Designing a nanobody against a DUF5655 domain-containing protein from Mycobacteriaceae

Target sequence: MTVVDDWQRTCSEFRIEEIWTGVFASGFGEVGDGRSFSFHTEQHRLVVDIYRPRLAGPVPHDEDVVARGSRHLFEIDVTDERSLAAAVRDVVSGLTR

Starting nanobody, numbered sequentially rather than by an antibody scheme: QVQLQESGGGLVQPGGSLRLSCTASESSDSIWMWGWYRQISGKERELVARIIVTYGYTDYSDSVKGRFTITRDNTKNTVYLQMNSLKRGDTAVYYCNAKVFYSRRLHQIWGQGTQVTVSS

A model of the two together, with the target as the first chain:
Amino acid sequence: MTVVDDWQRTCSEFRIEEIWTGVFASGFGEVGDGRSFSFHTEQHRLVVDIYRPRLAGPVPHDEDVVARGSRHLFEIDVTDERSLAAAVRDVVSGLTR
Amino acid sequence: QVQLQESGGGLVQPGGSLRLSCTASESSDSIWMWGWYRQISGKERELVARIIVTYGYTDYSDSVKGRFTITRDNTKNTVYLQMNSLKRGDTAVYYCNAKVFYSRRLHQIWGQGTQVTVSS
């Protein structure tokens, strides 16, 4: 059914609001359906947390996480914004199907 | 608007210790990540340590792992950097950094810096 999908995309879209590149990469964005996400590096993995639409407090906590995924940074140049953003989008897509 | 103030810098001998503090001017409830950066003279500012509030995850640059520890006291809107086994190469201006939420947006705030000098 494409009607519901069209409505959702008209209301919101995936975007990365803030992105800091490098070994200690991190950032924040919107899934596109009311959920937000954050990402950061842990060791050699990119970690993404997806948060429920209404956070319990002003800062996301474990209780707000509705999905978490990660991928190895193998072959990802975290100093390149486009490469990092693509990796983030891929992890977010995998968590929100 | 949040402002950050560092303190605790000074002169110390090699092998010594210092504890830096960074206090937010307002409630730290909206801070997602705290970081300590340093700028060694003639070099670019570099991250030294960070703490992500969500899980308390901490991370360190390779040059300070095992010697420096970042901790947070949310009741005082403060983070600390305990610096042990200091070396001459740690001489730098140390800056506090915070990533702060406003309506699902992160904004970056910097302190003015505190000088650490390791010299005999």

The site consists mostly of target strands and loops. The nanobody's CDR3 lies against the target's Trp20 and Phe28 and forms salt bridges with Glu17 and Glu30. CDR2 reaches the target's Phe24, His40, Thr41, Asp49 and His61, while CDR1 rests on Ser26, Ser38 and Val59. All structures here are computed, as is every verdict on whether binding improves, weakens or holds. Each design is built from, and compared with, the current lead, initially the starting nanobody.

The first design makes two replacements, Met33 to Glu in CDR1 and Thr54 to Ile in CDR2, and is superior by the score. Met33 only grazes the target's Ser26, whereas Glu33 hydrogen bonds to it. Ile54 gives up threonine's hydrogen bond to the target's Pro60 backbone but still packs on His61. The nanobody's Arg50 also gains a hydrogen bond to the target's Ala25 backbone. Neither replacement can be credited alone, and both go into the current lead.

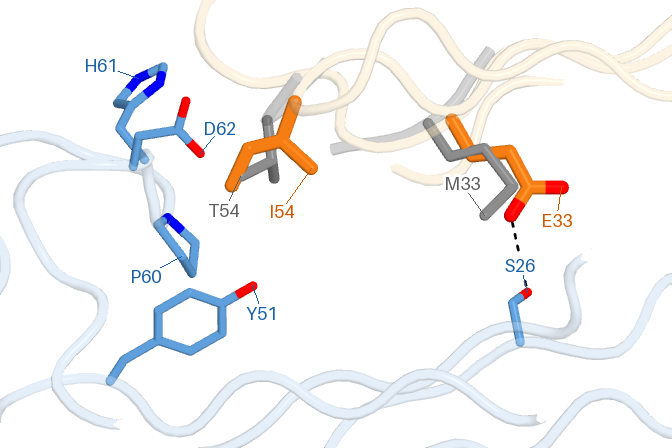
Met33 to Glu and Thr54 to Ile, with old side chains in gray, new ones in orange, and target residues including Ser26, Pro60 and His61 in blue. Each close-up shows one of several predicted models, with close polar atoms joined by dashes; only those that persist from model to model count as bonds in the text.

Changing Asp29 to Val in CDR1 leaves the score about level. The aspartate skims the target's Pro58 and Val59, and the valine makes no lasting contact, although neighboring Ser30 now packs on the target's Val59. This position seems peripheral, and Asp29 stays.

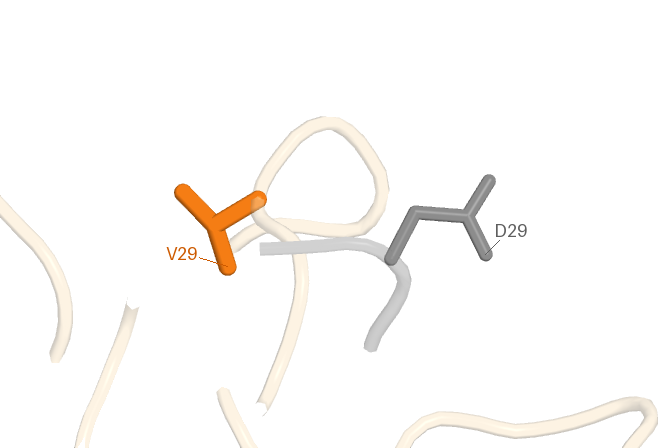
Asp29 to Val, with the old nanobody laid onto the new pose and no target residue near enough to draw.

Ser30 to Tyr in CDR1, together with Tyr57 to Phe in CDR2, also scores on a par with the current lead. Tyr30 reaches the target's Pro58, where serine only brushes Val59. Phe57, lacking a hydroxyl, loses the hydrogen bond to the target's Gln43 backbone, but keeps packing on Glu42 and adds His40. The effects may be small or may cancel, and neither replacement is kept.

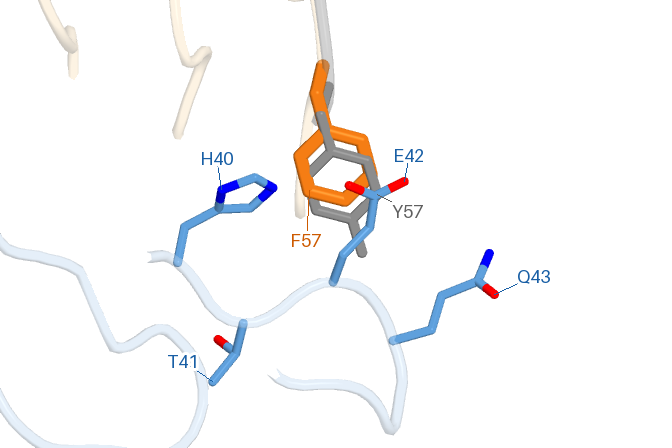
Tyr57 to Phe beside the target's His40, Glu42 and Gln43.

Replacing Gln108 with Leu in CDR3 gives a superior score. Both side chains pack on the target's Trp20, but a nonpolar leucine plausibly suits the indole ring better than an amide does. The nanobody's Lys99 also gains a hydrogen bond to the target's Ser26. Leu108 joins the current lead.

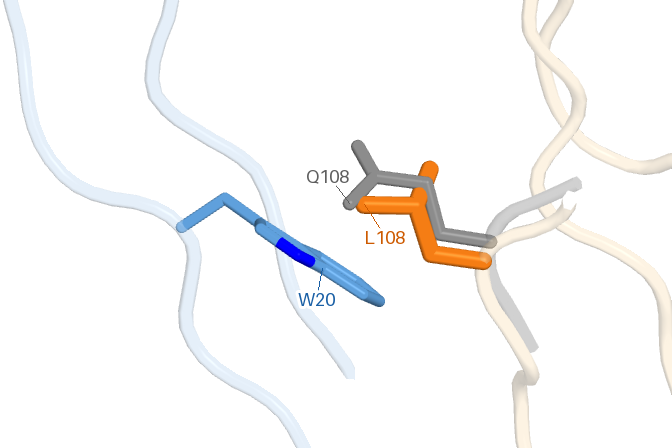
Gln108 to Leu next to the target's Trp20.

With Arg104 to Lys in CDR3, the design is far inferior by the score. Arginine forms a salt bridge with the target's Glu30, while lysine merely grazes Phe28. The nanobody's Arg105 and Leu106 also lose hydrogen bonds to the target's Glu17 and Glu18. Since the charge is unchanged, arginine's reach and flat, multiply bonding tip probably help hold this loop in place.

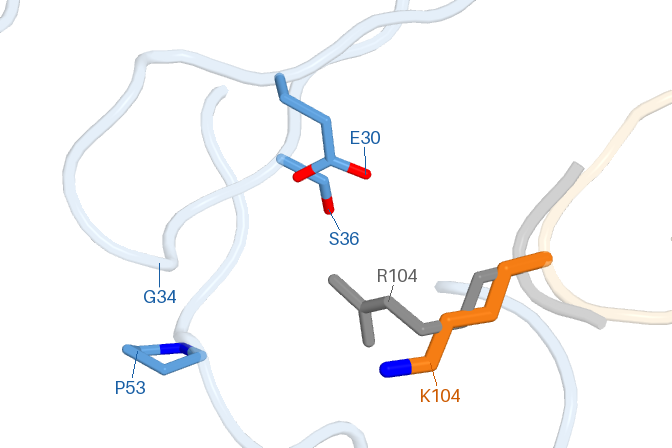
Arg104 to Lys near the target's Glu30 and Gly34.

Ile54 to Lys and Tyr55 to Ser, both in CDR2, make an inferior design. Lys54 still packs on the target's Tyr51 and His61 and adds salt bridges to Asp49 and Asp62, but comes near the like charge of Arg68. Ser55 loses tyrosine's hydrogen bond to the target's Asp49 and its packing on His40. Either the lost ring or the repulsion could outweigh the new salt bridges.

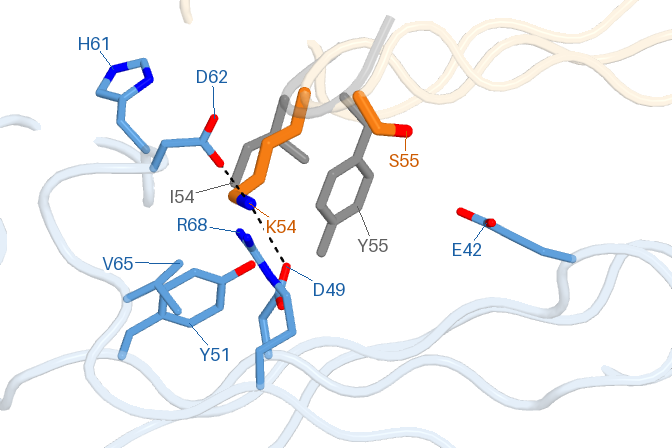
Ile54 to Lys and Tyr55 to Ser among the target's Asp49, Tyr51, Asp62 and Arg68.

The CDR3 pair Leu106 to Asn and Leu108 to Val is likewise inferior by the score. Leu106 packs on the target's Glu18, Trp20 and Phe28 and bonds to Glu18 through its backbone; Asn106 holds none of these contacts. Val108 still touches Trp20, and the nanobody's His107 picks up Glu18. A polar group facing aromatic rings is the likelier cause, though the shorter valine may contribute.

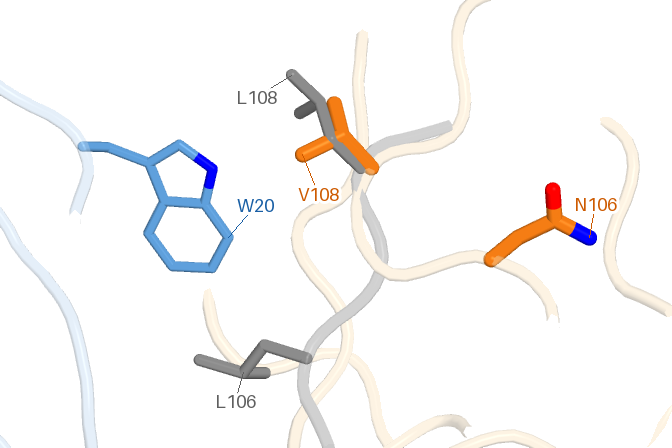
Leu106 to Asn and Leu108 to Val by the target's Trp20, with the old nanobody laid onto the new pose.

Shortening Ile54 to Val in CDR2 yields an inferior score. Isoleucine spans the target's Tyr51 and His61, but valine, one carbon smaller, reaches only His61. Farther off, the nanobody's Arg105 loses its hydrogen bond to the target's Glu17 backbone. Being nonpolar is apparently not enough at position 54 without the length to reach Tyr51.

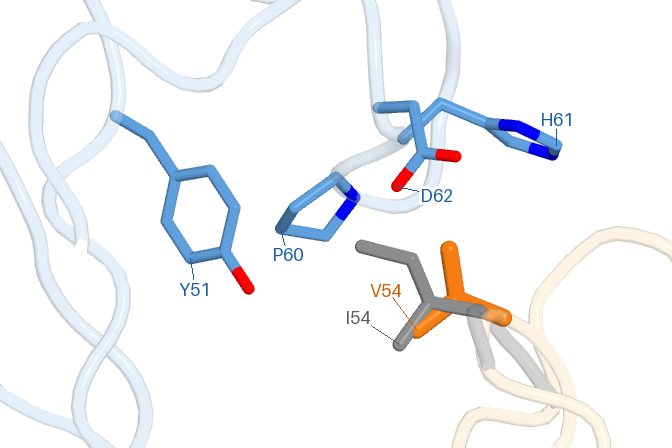
Ile54 to Val beside the target's Tyr51 and His61.

A design with Ile52 to Thr and Ile54 to Tyr in CDR2 is far inferior. In the current lead, Ile52 packs on the target's His40, and Ile54 on Tyr51 and His61. The new design has no reliably predicted placement, so contacts cannot explain the result. Threonine may offer too little nonpolar surface, or tyrosine too much bulk.

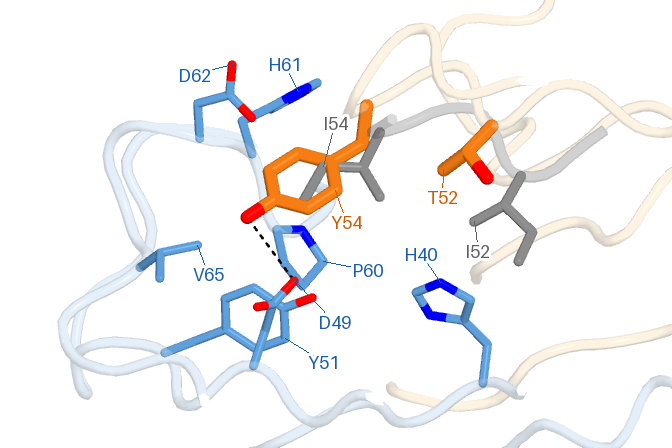
Ile52 to Thr and Ile54 to Tyr near the target's His40, Tyr51 and His61.

Combining Ser30 to Arg in CDR1 with Leu106 to Ala in CDR3 proves inferior by the score. Arg30 packs on the target's Pro58, as Tyr30 does. Ala106 still touches the target's Trp20 and Phe28 but loses Glu18, and the nanobody's Leu108 comes off Trp20. Read alongside Asn106, this suggests that leucine's bulk supports the surrounding loop, though neither design changes position 106 alone.

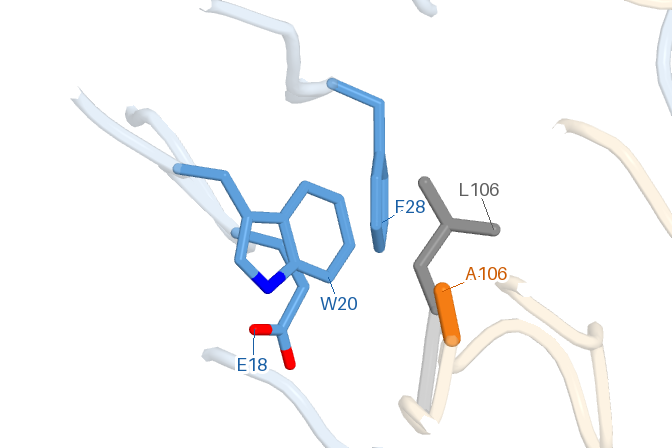
Leu106 to Ala against the target's Glu18, Trp20 and Phe28.

Arg50 to Glu in CDR2, with Phe101 to Leu in CDR3, is far inferior to the current lead. Arg50 donates hydrogen bonds to the target backbone at Phe24, Ala25 and Thr41, a role glutamate cannot fill. Phe101 packs on the target's Phe28, Val59 and Pro60, and leucine offers less surface. The predicted complex is too uncertain to show new contacts or to divide the blame.

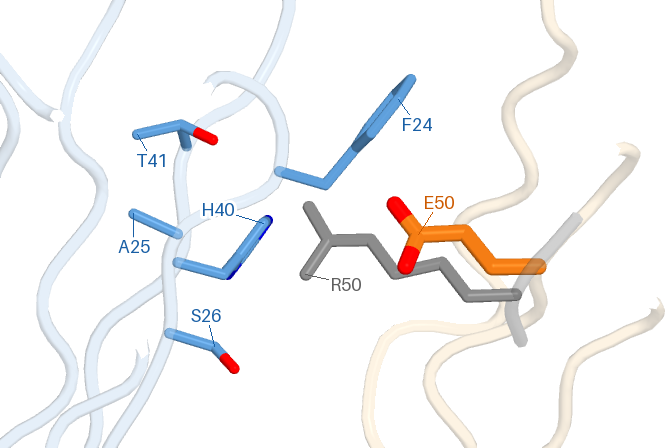
Arg50 to Glu beside the target's Phe24, Ala25 and Thr41.

For Arg105 to Gln in CDR3, the score is far inferior. Arginine forms salt bridges with both Glu17 and Glu18 of the target, whereas neutral glutamine finds no stable partner. The nanobody's Leu106 also loses its backbone bond to Glu18, and Leu108 its packing on Trp20. The acidic pair appears to anchor this stretch of CDR3.

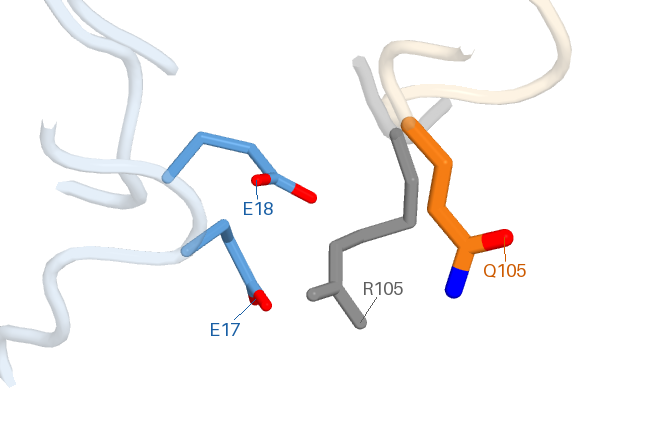
Arg105 to Gln facing the target's Glu17 and Glu18.

Turning Leu108 to Asp in CDR3 produces a far inferior design. Aspartate still packs on the target's Trp20 and even hydrogen bonds to it, but the nanobody's Glu33 and Lys99 both lose their bonds to the target's Ser26. Partly burying a charge against the ring probably costs more than the new bond returns, consistent with leucine's advantage over glutamine.

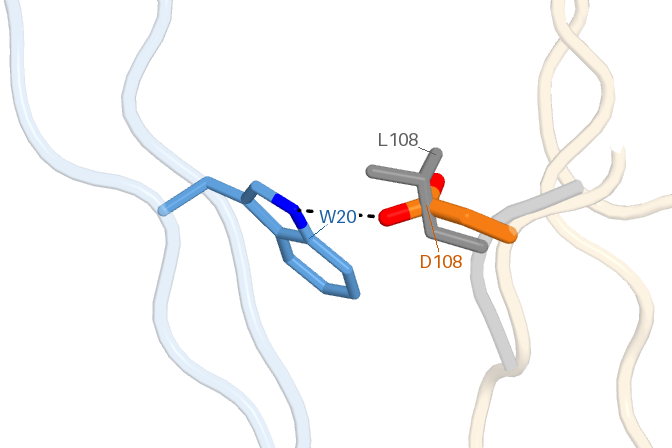
Leu108 to Asp next to the target's Trp20.

Tyr55 to Arg in CDR2 comes out superior by the score. Arginine keeps the packing on the target's His40 and turns the hydrogen bond with Asp49 into a salt bridge, which seems to outweigh the nearby positive charge of the target's Arg68. The nanobody's Trp32 and Phe101 also gain packing on the target's Tyr51 and Pro58, respectively. Arg55 enters the current lead.

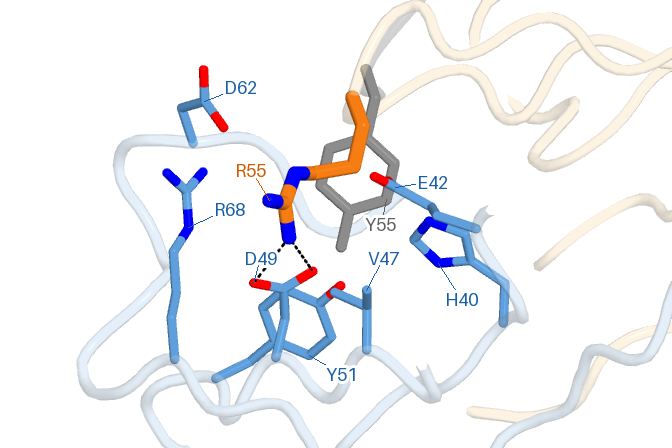
Tyr55 to Arg among the target's His40, Asp49 and Arg68.

Replacing Arg50 with Ser and Arg55 with Asn, both in CDR2, is far inferior by the score. Serine is probably too short for Arg50's bonds to the target backbone, and neutral asparagine cannot form a salt bridge with the target's Asp49. No dependable binding arrangement is predicted, so these explanations remain inferences.

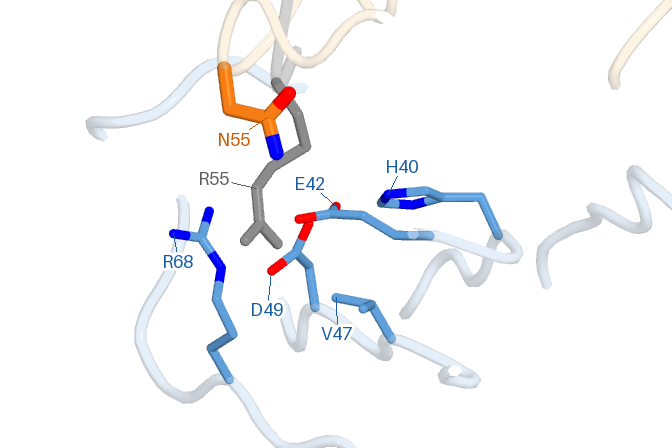
Arg55 to Asn near the target's His40, Glu42 and Asp49.

Trp32 to Tyr in CDR1, paired with Ser103 to Gly in CDR3, is superior by the score. Tyr32 keeps tryptophan's packing on the target's Ser38, gives up Tyr51 and Pro60, and gains a hydrogen bond to His40. Position 103 has no persistent target contact either way, though glycine might ease the loop's turn. The nanobody's Ile54 also gains packing on the target's Asp62. The two contributions cannot be separated, and both replacements are kept.

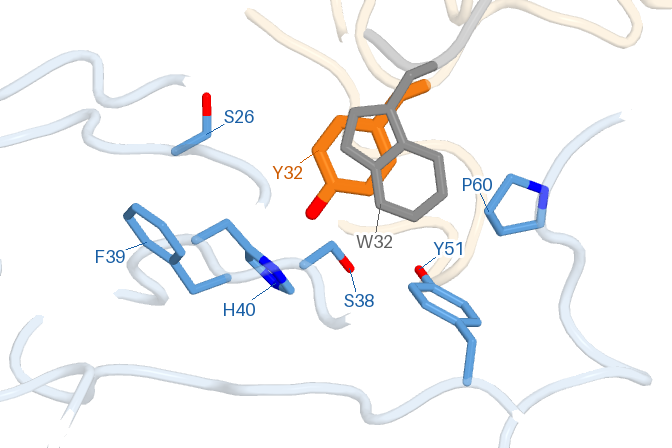
Trp32 to Tyr beside the target's Ser38, His40 and Tyr51.

This design is the best overall, far superior to the start by the score and with a confidently predicted interface. It carries Tyr32, Glu33, Ile54, Arg55, Gly103 and Leu108.

Final sequence: QVQLQESGGGLVQPGGSLRLSCTASESSDSIYEWGWYRQISGKERELVARIIVIRGYTDYSDSVKGRFTITRDNTKNTVYLQMNSLKRGDTAVYYCNAKVFYGRRLHLIWGQGTQVTVSS

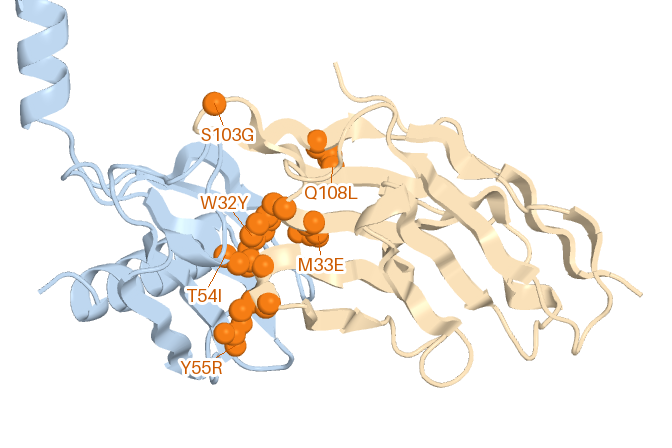
The final complex, with the target in pale blue, the nanobody in pale orange and side chains that differ from the start as orange spheres.

The predictions favor a CDR3 that matches both the acidic and the aromatic parts of this site. Arginines at nanobody positions 104 and 105 pair with the target's Glu30 and its Glu17 and Glu18, respectively. Leucines at 106 and 108 cover the target's Trp20, and Phe101 packs on its Phe28, Val59 and Pro60.

In CDR2, they favor Arg50 for bonding to the target backbone, Ile52 against His40, and an isoleucine at 54 that reaches Tyr51, although positions 50, 52 and 101 are only ever changed in pairs. Arginine suits position 55, where its acidic partner on the target shifts from Asp49 to Glu42 in the final model. In CDR1, Tyr32 and Glu33 supply hydrogen bonds to the target's His40 and Ser26, while positions 29 and 30 show no benefit from the replacements tried.

The predictions argue against lysine at 104, loss of the charge at 105, small or polar residues at 106, an acid at 108 and a shortened side chain at 54. They also warn against pursuing a new hydrogen bond or salt bridge at the expense of well-matched nonpolar packing.